An exposed patch of β-strands poses an awkward chemical problem: a binder must pay for stripping water from backbone groups, polar side chains and arginines while fitting the small hydrocarbon side chains among them. Here the patch belongs to the curli assembly protein CsgC from Sphingomonadaceae, and the binder is a nanobody. All structures and effects come from prediction rather than measurement, so real binding may differ.

Target sequence: MGAMRWMILPLAILSGATPMHAKPKPARPVEAVLTPQGDMDVLTVRGLSPVAVTGSYALRVISGAHAGNQAVQRGRVHLAANQPATFVTLRLTQFQSAELTVQIDGQPGYDQRVTPAR

Starting nanobody: EVQLVESGGGLVQAGDSLRLSCTASGRTISTPTVAWFRQAPGKEREFVSVIRWSDGDTDYADSVRGRFSISADSAKNTVYLQMNSLKPEDTAVYYCAVAPVVIIDGSSNPNSYSHWGQGTQVTVSS

In silico complex, binder last:
């Protein structure tokens, strides 16, 4: 499982403006990534943050021929600064959708919805 | 709904072998990931072993690798844990657990599993 980095590019250059000493702000340090593999999908929840964070996640997956087939994967988030992590990797047939819910301590929570490309 | 029943626990001496069974009953549903966990008194539930039905891929906690073997009999809806060279440290209640998805990473996390058996006691005396 490869590492992924989050980058926030500084504002450049226009009209001679110098970027302030803004530090990078991770948009969402925990994310779900879908990788198609033939007739199935691989869904990974991974993390990377420029600062250490703690929290939790929940991943709700709907799959199978009938919409009522739901799996929930939950875990703790412990990310050291700049150290990538993989929290869960699933192999799914007939994947329909997933919703990742993330709670980072001291920050508002966020959601990410994942659907197959087709 | 799937129901899981463990069996095969008991009292044995160090060095003995024991085979646990986990049988799924009720409506046959896809349980592509099956794991064994154990919990000793005063400790958190810990991962022992996992099998994935589709390809028979297995994994083990380091503390049991080489001594324990997980296997499956799909005709009987049963997963086995063969425990050889048992040690007093293996004393615990052993639970089987299932997930309705194939778990590649994260199979050692108890929160990855949706259904659990009631457990079977294994006691290994010196």
């Amino acid at each position: 499982m490869g590492a992924m980095r989050w980058m926030i590019l500084p504002l450049a250059i226009l009209s001679g403006a110098t970027p302030m000493h803004a530090k990078p702000k991770p948009a969402r340090p925990v994310e779900a990534v879908l990788t198609p593999q033939g007739d199935m999908d691989v869904l990974t929840v991974r993390g990377l943050s420029p600062v250490a964070v703690t929290g939790s996640y929940a991943l709700r997956v709907i799959s199978g021929a009938h919409a009522g087939n739901q799996a929930v994967q939950r875990g703790r988030v412990h990310l050291a600064a700049n150290q990538p992590a993989t929290f869960v990797t699933l192999r799914l047939t007939q994947f329909q959708s997933a919703e990742l819910t993330v709670q980072i301590d001291g920050q508002p929570g966020y959601d990410q919805r994942v659907t197959p490309a087709r | 709904e799937v129901q899981l029943v463990e069996s095969g626990g008991g009292l044995v001496q160090a060095g003995d072998s024991l085979r646990l069974s986990c049988t799924a009953s009720g409506r046959t549903i896809s349980t592509p990931t099956v794991a064994w966990f154990r919990q000793a008194p005063g400790k958190e539930r810990e991962f022992v072993s996992v099998i994935r039905w589709s390809d028979g891929d297995t994994d083990y906690a380091d503390s049991v690798r080489g001594r324990f073997s997980i296997s499956a009999d799909s005709a009987k809806n049963t997963v086995y844990l063969q425990m050889n060279s048992l040690k007093p440290e293996d004393t615990a209640v052993y639970y089987c657990a299932v997930a309705p998805v194939v778990i590649i990473d994260g199979s050692s996390n108890p929160n990855s599993y949706s259904h659990w058996g009631q457990g079977t006691q294994v006691t290994v005396s010196s």

Numbering is sequential along each chain, not by an antibody scheme. Replacements are always in the nanobody, and target residues are labelled as such. Each design is compared with the reference, the best so far, initially the starting nanobody.

## Design 1: two leucines

For predicted binding, p.Ile103Leu with p.Asp105Leu is very harmful. In the reference's third binding loop, CDR3, Ile103 rests against target Leu90, while Asp105 hydrogen-bonds to target Thr89 through backbone and side chain. The variant has no reliable pose, so altered branching and lost polarity cannot be told apart as causes.

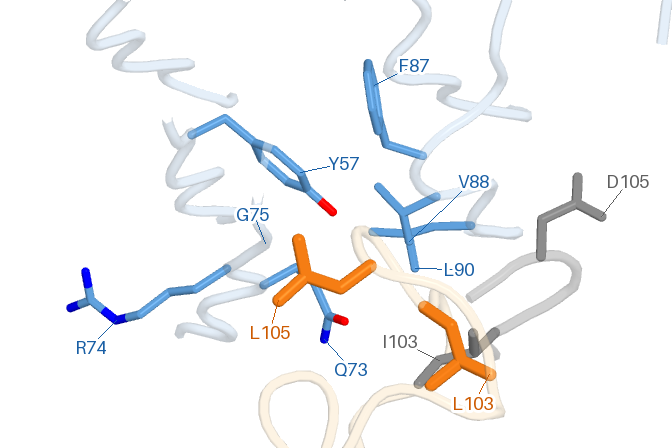
Replacements p.Ile103Leu and p.Asp105Leu overlaid on the reference pose near target Val88 and Leu90, with old side chains gray, new ones orange and target residues blue. Only one of the repeated predictions is pictured each time, with dashes for its possible hydrogen bonds; the text goes by what most predictions agree on, which may be fewer bonds.

## Design 2: moving a charge

Here p.Asp105Gly with p.Asn109Asp sharply lowers predicted binding. Asn109 had hydrogen-bonded to the backbone of target Arg74. Aspartate lacks its amide donor, and glycine may loosen the stretch paired with target Thr89, but the model offers no trustworthy placement to check this.

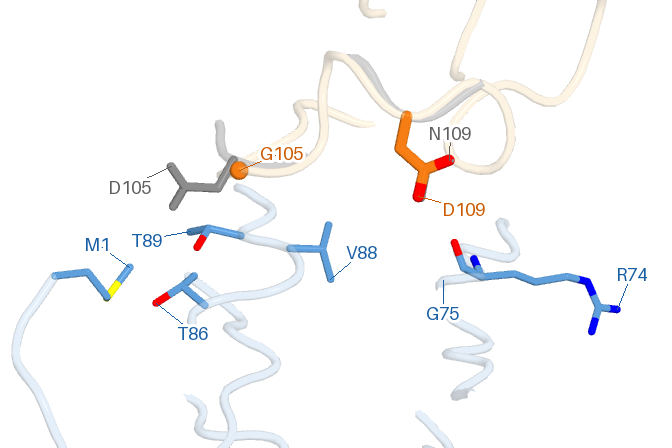
Replacements p.Asp105Gly and p.Asn109Asp overlaid on the reference pose near target Arg74 and Thr89.

## Design 3: positions 31 and 112

Once p.Thr31Ser and p.Ser112Leu are introduced, the nanobody is predicted to bind much more weakly. Thr31 in CDR1 had no steady contact, whereas Ser112 in CDR3 hydrogen-bonded to target Gln73. Losing that hydroxyl is the likelier cause, although the new pose is uncertain.

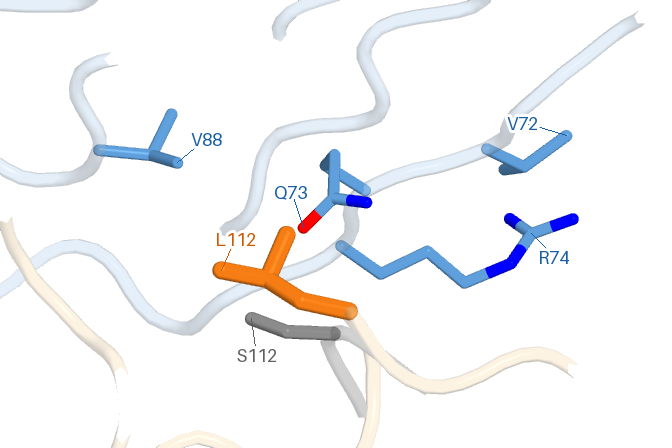
Replacement p.Ser112Leu overlaid on the reference pose near target Gln73 and Val88.

## Design 4: positions 99 and 102

Introducing p.Ala99Ile and p.Val102Glu is expected to raise binding. Ile99 reaches target Ala71 and Gln73, where alanine made no steady contact. Glu102 keeps valine's backbone bond and packing with target Arg91 and adds a salt bridge. Either could explain the gain. Meanwhile, Asn111 gains a backbone bond to target Arg74, and Asp105 loses its side-chain bond. This design becomes the reference.

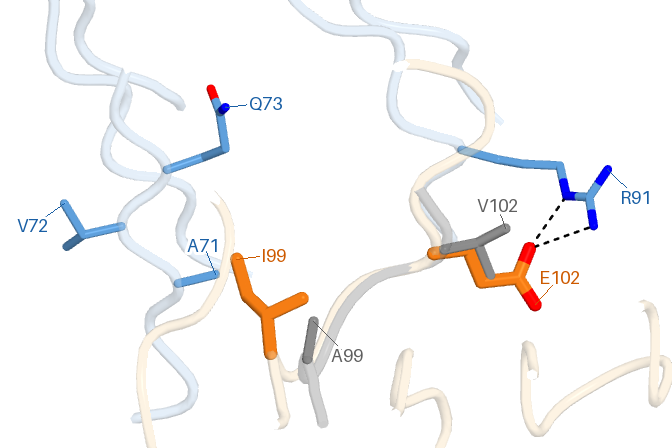
Replacements p.Ala99Ile and p.Val102Glu with target Ala71, Gln73 and Arg91.

## Design 5: positions 54 and 101

The predicted call for p.Ser54Ala with p.Val101Ile: binding is far down. Ser54 in CDR2 only grazed target Arg91, while Val101 nestled against target Ala71, Leu90 and Leu92. An extra carbon may crowd that spot, but no dependable pose emerges.

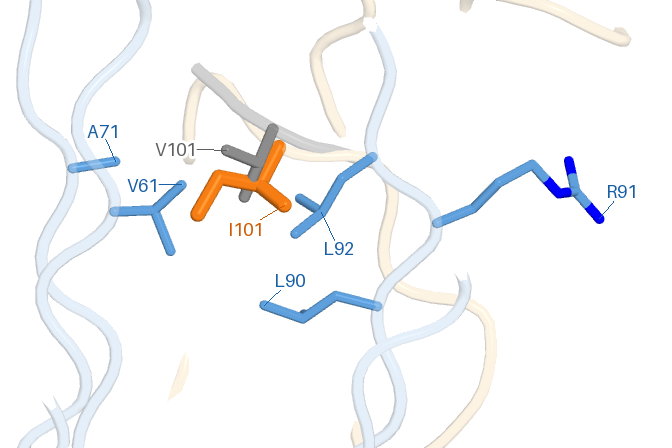
Replacement p.Val101Ile with target Ala71, Leu90 and Leu92.

## Design 6: positions 30 and 109

Predicted binding verdict for p.Ser30Thr with p.Asn109Tyr: worsened. Position 30 has no steady contact before or after. Position 109 trades a glancing approach to target Arg74 and Gly75 for one to target Phe87. These faint contacts do not explain the decline.

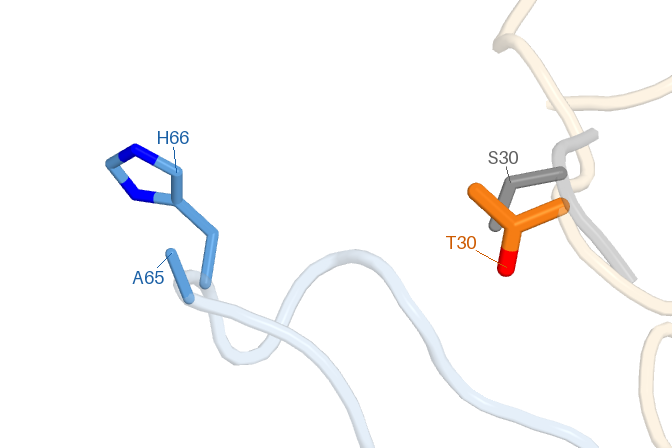
Replacement p.Ser30Thr near target Ala65 and His66.

## Design 7: positions 105 and 111

For predicted binding, p.Asp105Ile with p.Asn111Asp is very beneficial. Ile105 keeps the backbone bond to target Thr89 and packs against both it and target Thr86. Its β-branched side chain should suit a strand and the threonine methyl groups. Asp111 retains the contacts with target Arg74 and adds a salt bridge to target Arg76. Both replacements enter the reference, their shares of the gain unknown.

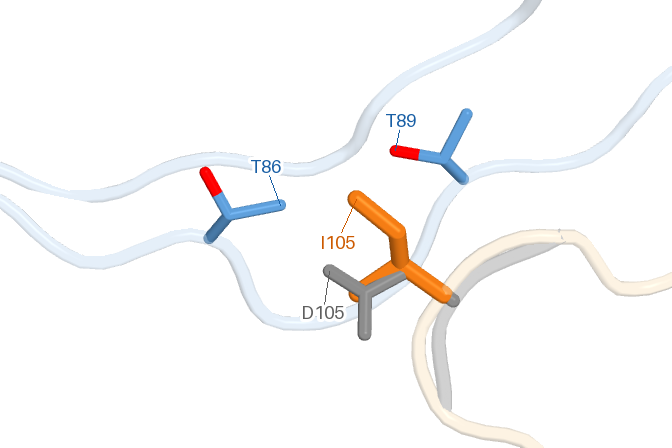
Replacement p.Asp105Ile with target Thr86 and Thr89.

## Design 8: two tyrosines

Here p.Ile105Tyr with p.Ser114Tyr lowers predicted binding. Tyr105 keeps isoleucine's contacts and spreads onto target Phe87 and Val88. Tyr114 leans on target Val72, which serine only brushed. The contacts give no reason for the loss, a reminder that touching more surface need not help.

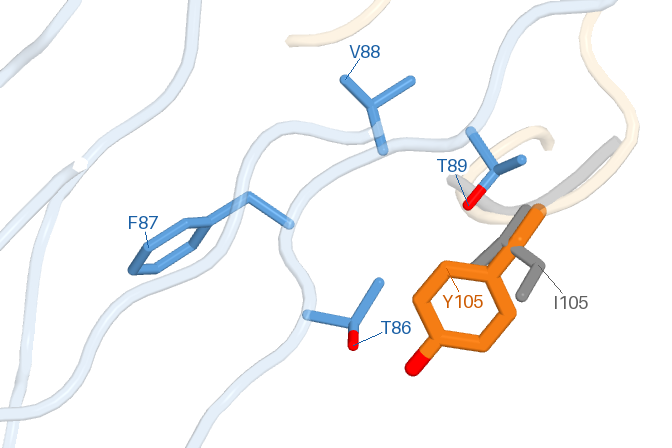
Replacement p.Ile105Tyr with target Thr86, Phe87, Val88 and Thr89.

## Design 9: positions 101 and 105

Once p.Val101Tyr and p.Ile105Val are introduced, the modelled binder becomes much weaker. Val105 keeps isoleucine's partners, and Tyr101 adds packing and a hydrogen bond at target Val61. However, the nanobody's Asp55 loses its salt bridge to target Arg91, Asp111 its backbone bond to target Arg74, and Ser112 its bond to target Gln73. The bulky ring may be displacing the binder.

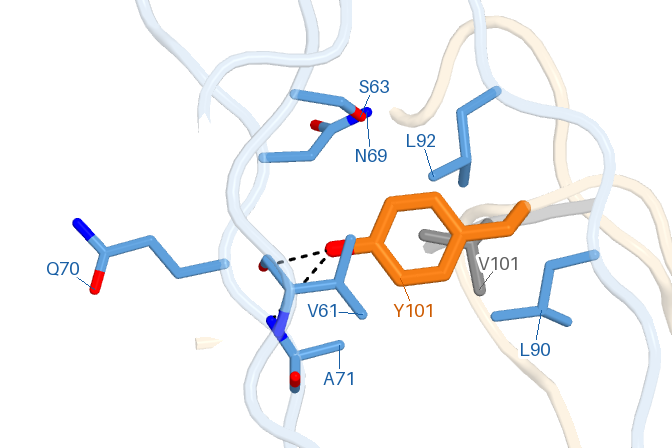
Replacement p.Val101Tyr with target Val61, Ala71, Leu90 and Leu92.

## Design 10: serines to leucines

Introducing p.Ser112Leu and p.Ser114Leu is expected to lower binding greatly. Leu112 gives up the hydrogen bond to target Gln73 and lies against target Val88, while position 114 still only skims target Val72. Val101 also loses contact with target Ala71. As in design 3, hydrocarbon seems a poor substitute for the hydroxyl.

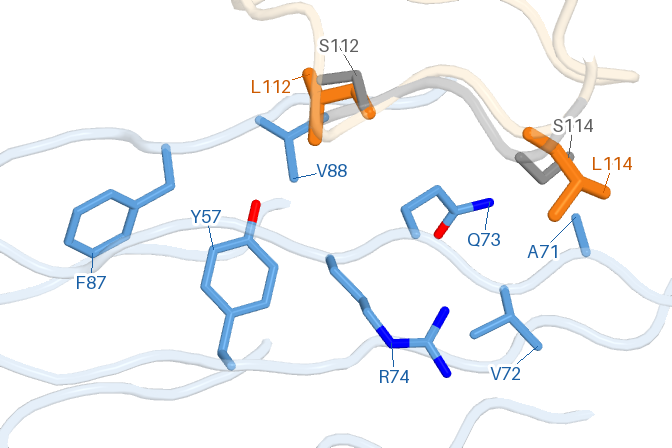
Replacements p.Ser112Leu and p.Ser114Leu with target Val72, Gln73 and Val88.

## Design 11: positions 30 and 105

The predicted call for p.Ser30Gln with p.Ile105Asp: binding is down. Gln30 gains only a faint contact with target Asn69. Asp105 keeps the backbone bond but loses the packing against target Thr86 and Thr89. This suggests, without isolating it, that isoleucine contributed in design 7.

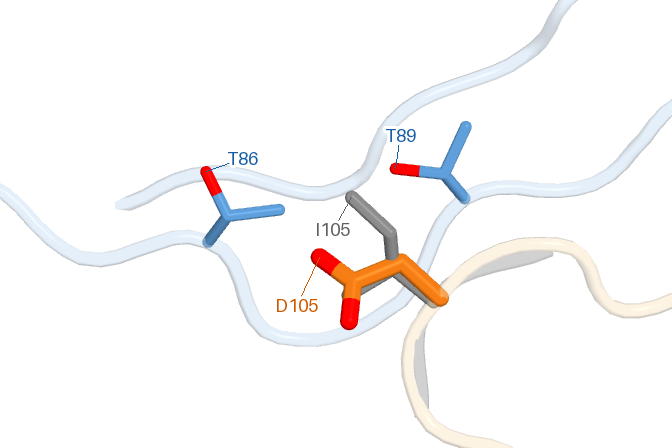
Replacement p.Ile105Asp with target Thr86 and Thr89.

## Design 12: positions 99 and 102 again

Predicted binding verdict for p.Ile99Thr with p.Glu102Arg: much worsened. Threonine shrinks the side chain that covered target Ala71 and Gln73, and arginine puts positive charge where glutamate paired with target Arg91. Repulsion is plausible, though the variant cannot be placed with confidence.

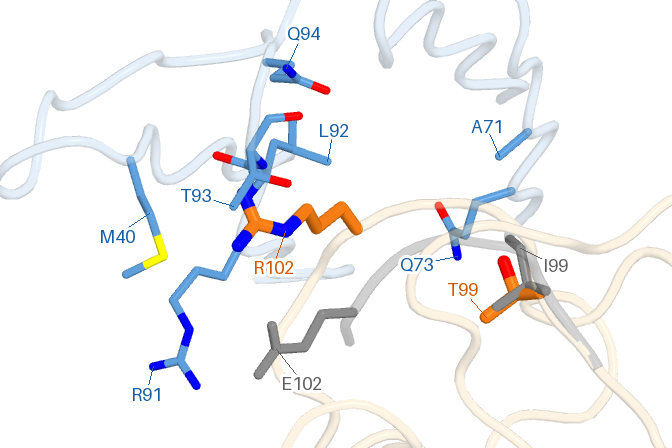
Replacements p.Ile99Thr and p.Glu102Arg overlaid on the reference pose near target Ala71, Gln73 and Arg91.

## Design 13: positions 100 and 107

For predicted binding, p.Pro100Tyr with p.Ser107Ala is beneficial. Pro100 sat against target Ala71, whereas Tyr100 hydrogen-bonds through its backbone to target Asn69. Removing proline frees an amide and relaxes the backbone, which may matter more than the ring. Position 107 makes no steady contact either way. Although Ile99 loses its packing with target Ala71, and Ser112 with target Gln73, this becomes the reference.

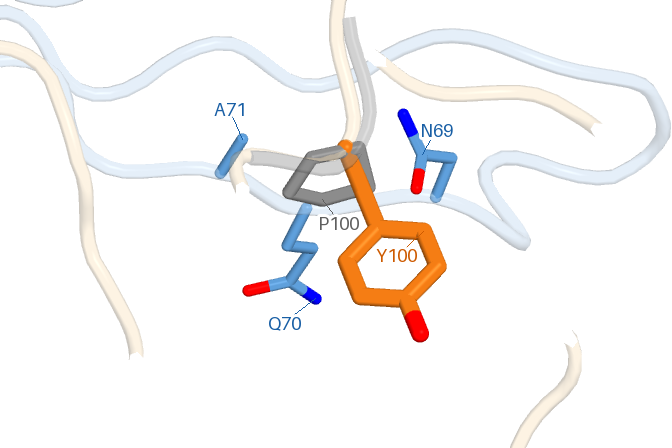
Replacement p.Pro100Tyr with target Asn69, Gln70 and Ala71.

## Design 14: two threonines

Here p.Ile103Thr with p.Ile105Thr sharply lowers predicted binding and leaves the pose unresolved. The isoleucines packed against target Leu90, Thr86 and Thr89. Threonine is also β-branched but smaller and polar, so branching alone seems insufficient at one or both positions.

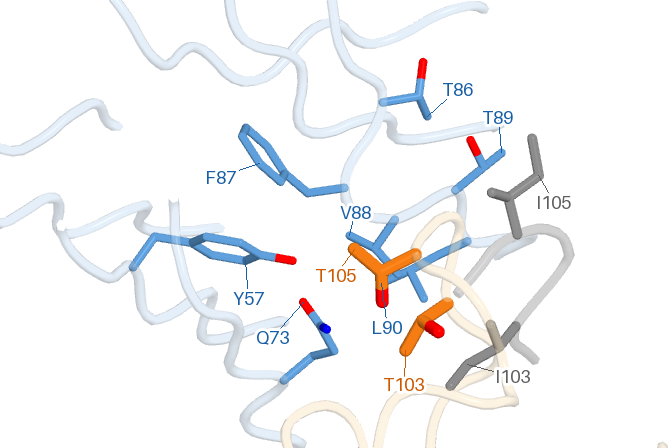
Replacements p.Ile103Thr and p.Ile105Thr overlaid on the reference pose near target Thr86, Thr89 and Leu90.

## Design 15: positions 52 and 112

Once p.Arg52Lys and p.Ser112His are introduced, the nanobody is predicted to bind far more weakly. Lys52 in CDR2 avoids arginine's close approach to the like-charged target Arg91. His112 packs against target Gln73 and Val88, but its hydrogen bond goes to target Tyr57 instead of Gln73. Tyr100 loses its bond to target Asn69, so the larger side chain may be shifting the loop.

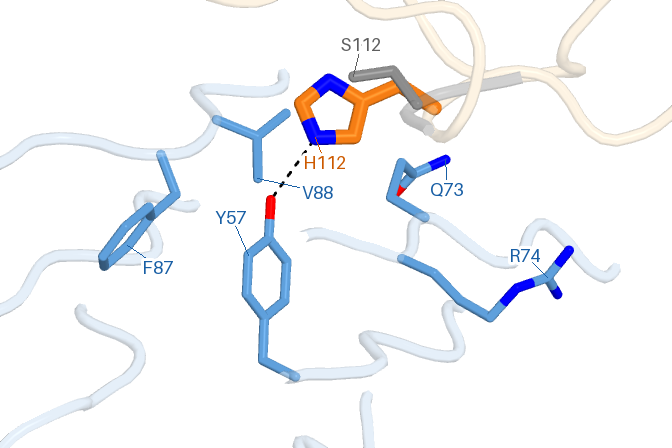
Replacement p.Ser112His with target Tyr57, Gln73 and Val88.

## Design 16: positions 111 and 114

Introducing p.Asp111Glu and p.Ser114Trp is expected to lower binding greatly. In the current reference, Asp111 only grazes target Arg74, Gly75 and Arg76. Glu111 makes a backbone bond and packs with that Arg74, while Trp114 covers target Gln70, Ala71 and Val72, far more than serine did. These added contacts leave the drop unexplained.

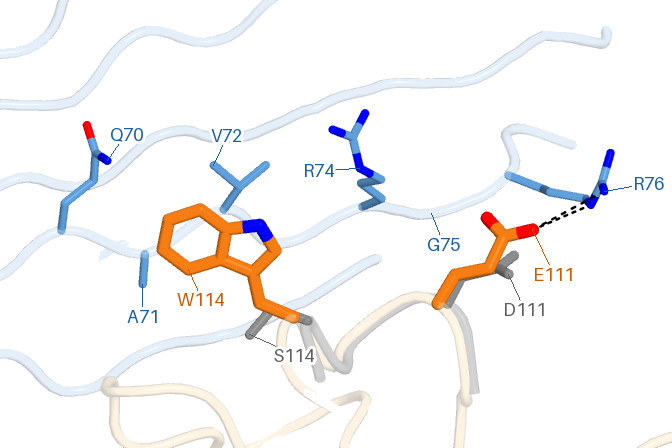
Replacements p.Asp111Glu and p.Ser114Trp with target Gln70, Ala71, Val72 and Arg74.

## Design 17: positions 99 and 100

The predicted call for p.Ile99Thr with p.Tyr100Pro: binding is far down. Thr99 exchanges packing against target Gln73 for a hydrogen bond. Pro100 touches target Asn69 and Ala71 but loses the backbone bond. New contacts at positions 109, 111 and 112 do not compensate, which fits a preference for hydrocarbon at 99, a freer backbone at 100, or both.

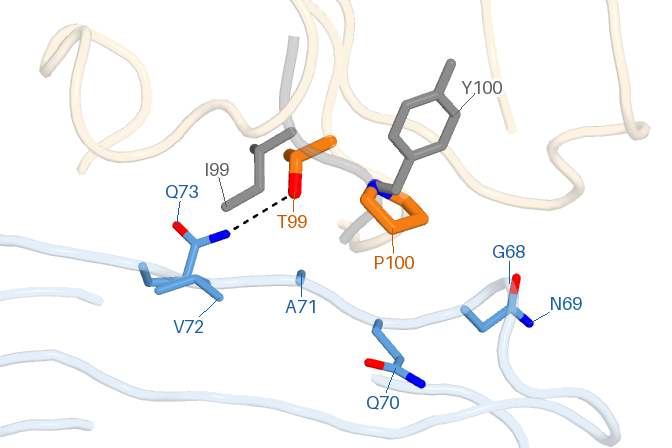
Replacements p.Ile99Thr and p.Tyr100Pro with target Asn69, Ala71 and Gln73.

## What the target asks of a binder

Design 13 is the best overall, with a confidently modelled interface and predicted binding far above the start. It carries p.Ala99Ile, p.Pro100Tyr, p.Val102Glu, p.Asp105Ile, p.Ser107Ala and p.Asn111Asp.

Final nanobody: EVQLVESGGGLVQAGDSLRLSCTASGRTISTPTVAWFRQAPGKEREFVSVIRWSDGDTDYADSVRGRFSISADSAKNTVYLQMNSLKPEDTAVYYCAVIYVEIIIGASNPDSYSHWGQGTQVTVSS

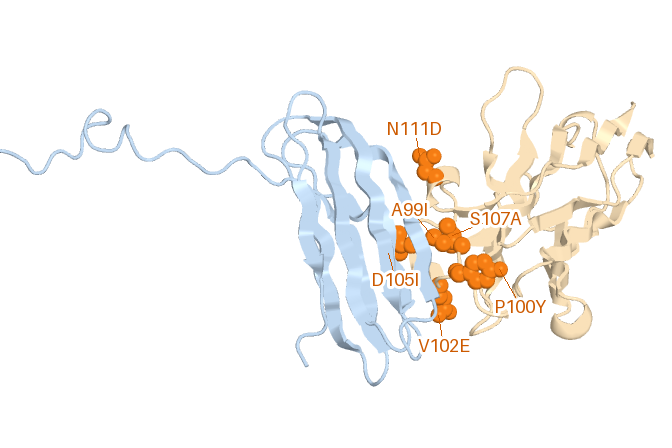
The final complex, with the target pale blue, the nanobody pale orange and side chains that differ from the start as orange spheres.

The predictions favor a CDR3 that pairs with the target like an extra strand, with backbone bonds from Glu102 to target Arg91 and from Ile104 and Ile105 to target Thr89. Its packing comes from compact, branched hydrocarbons: Val101 against target Val61, Leu90 and Leu92, Ile103 against target Leu90, Ile105 against the target threonines, and Ile99 against target Gln73.

Polar partners complete the modelled fit. Glu102 and Asp55 offer negative charge to target Arg91, which also hydrogen-bonds to Ser54. The small hydroxyl side chain of Ser112 meets target Gln73, while Arg27 and the backbone of Tyr100 meet target Asn69. Asp111 is carried forward, but its salt bridge does not persist.

Because replacements always came in pairs, the warnings are inferences. The predictions argue against larger side chains at 101, 112 and 114, positive charge at 102, proline at 100, and polar substitutes for the isoleucines at 99, 103 and 105.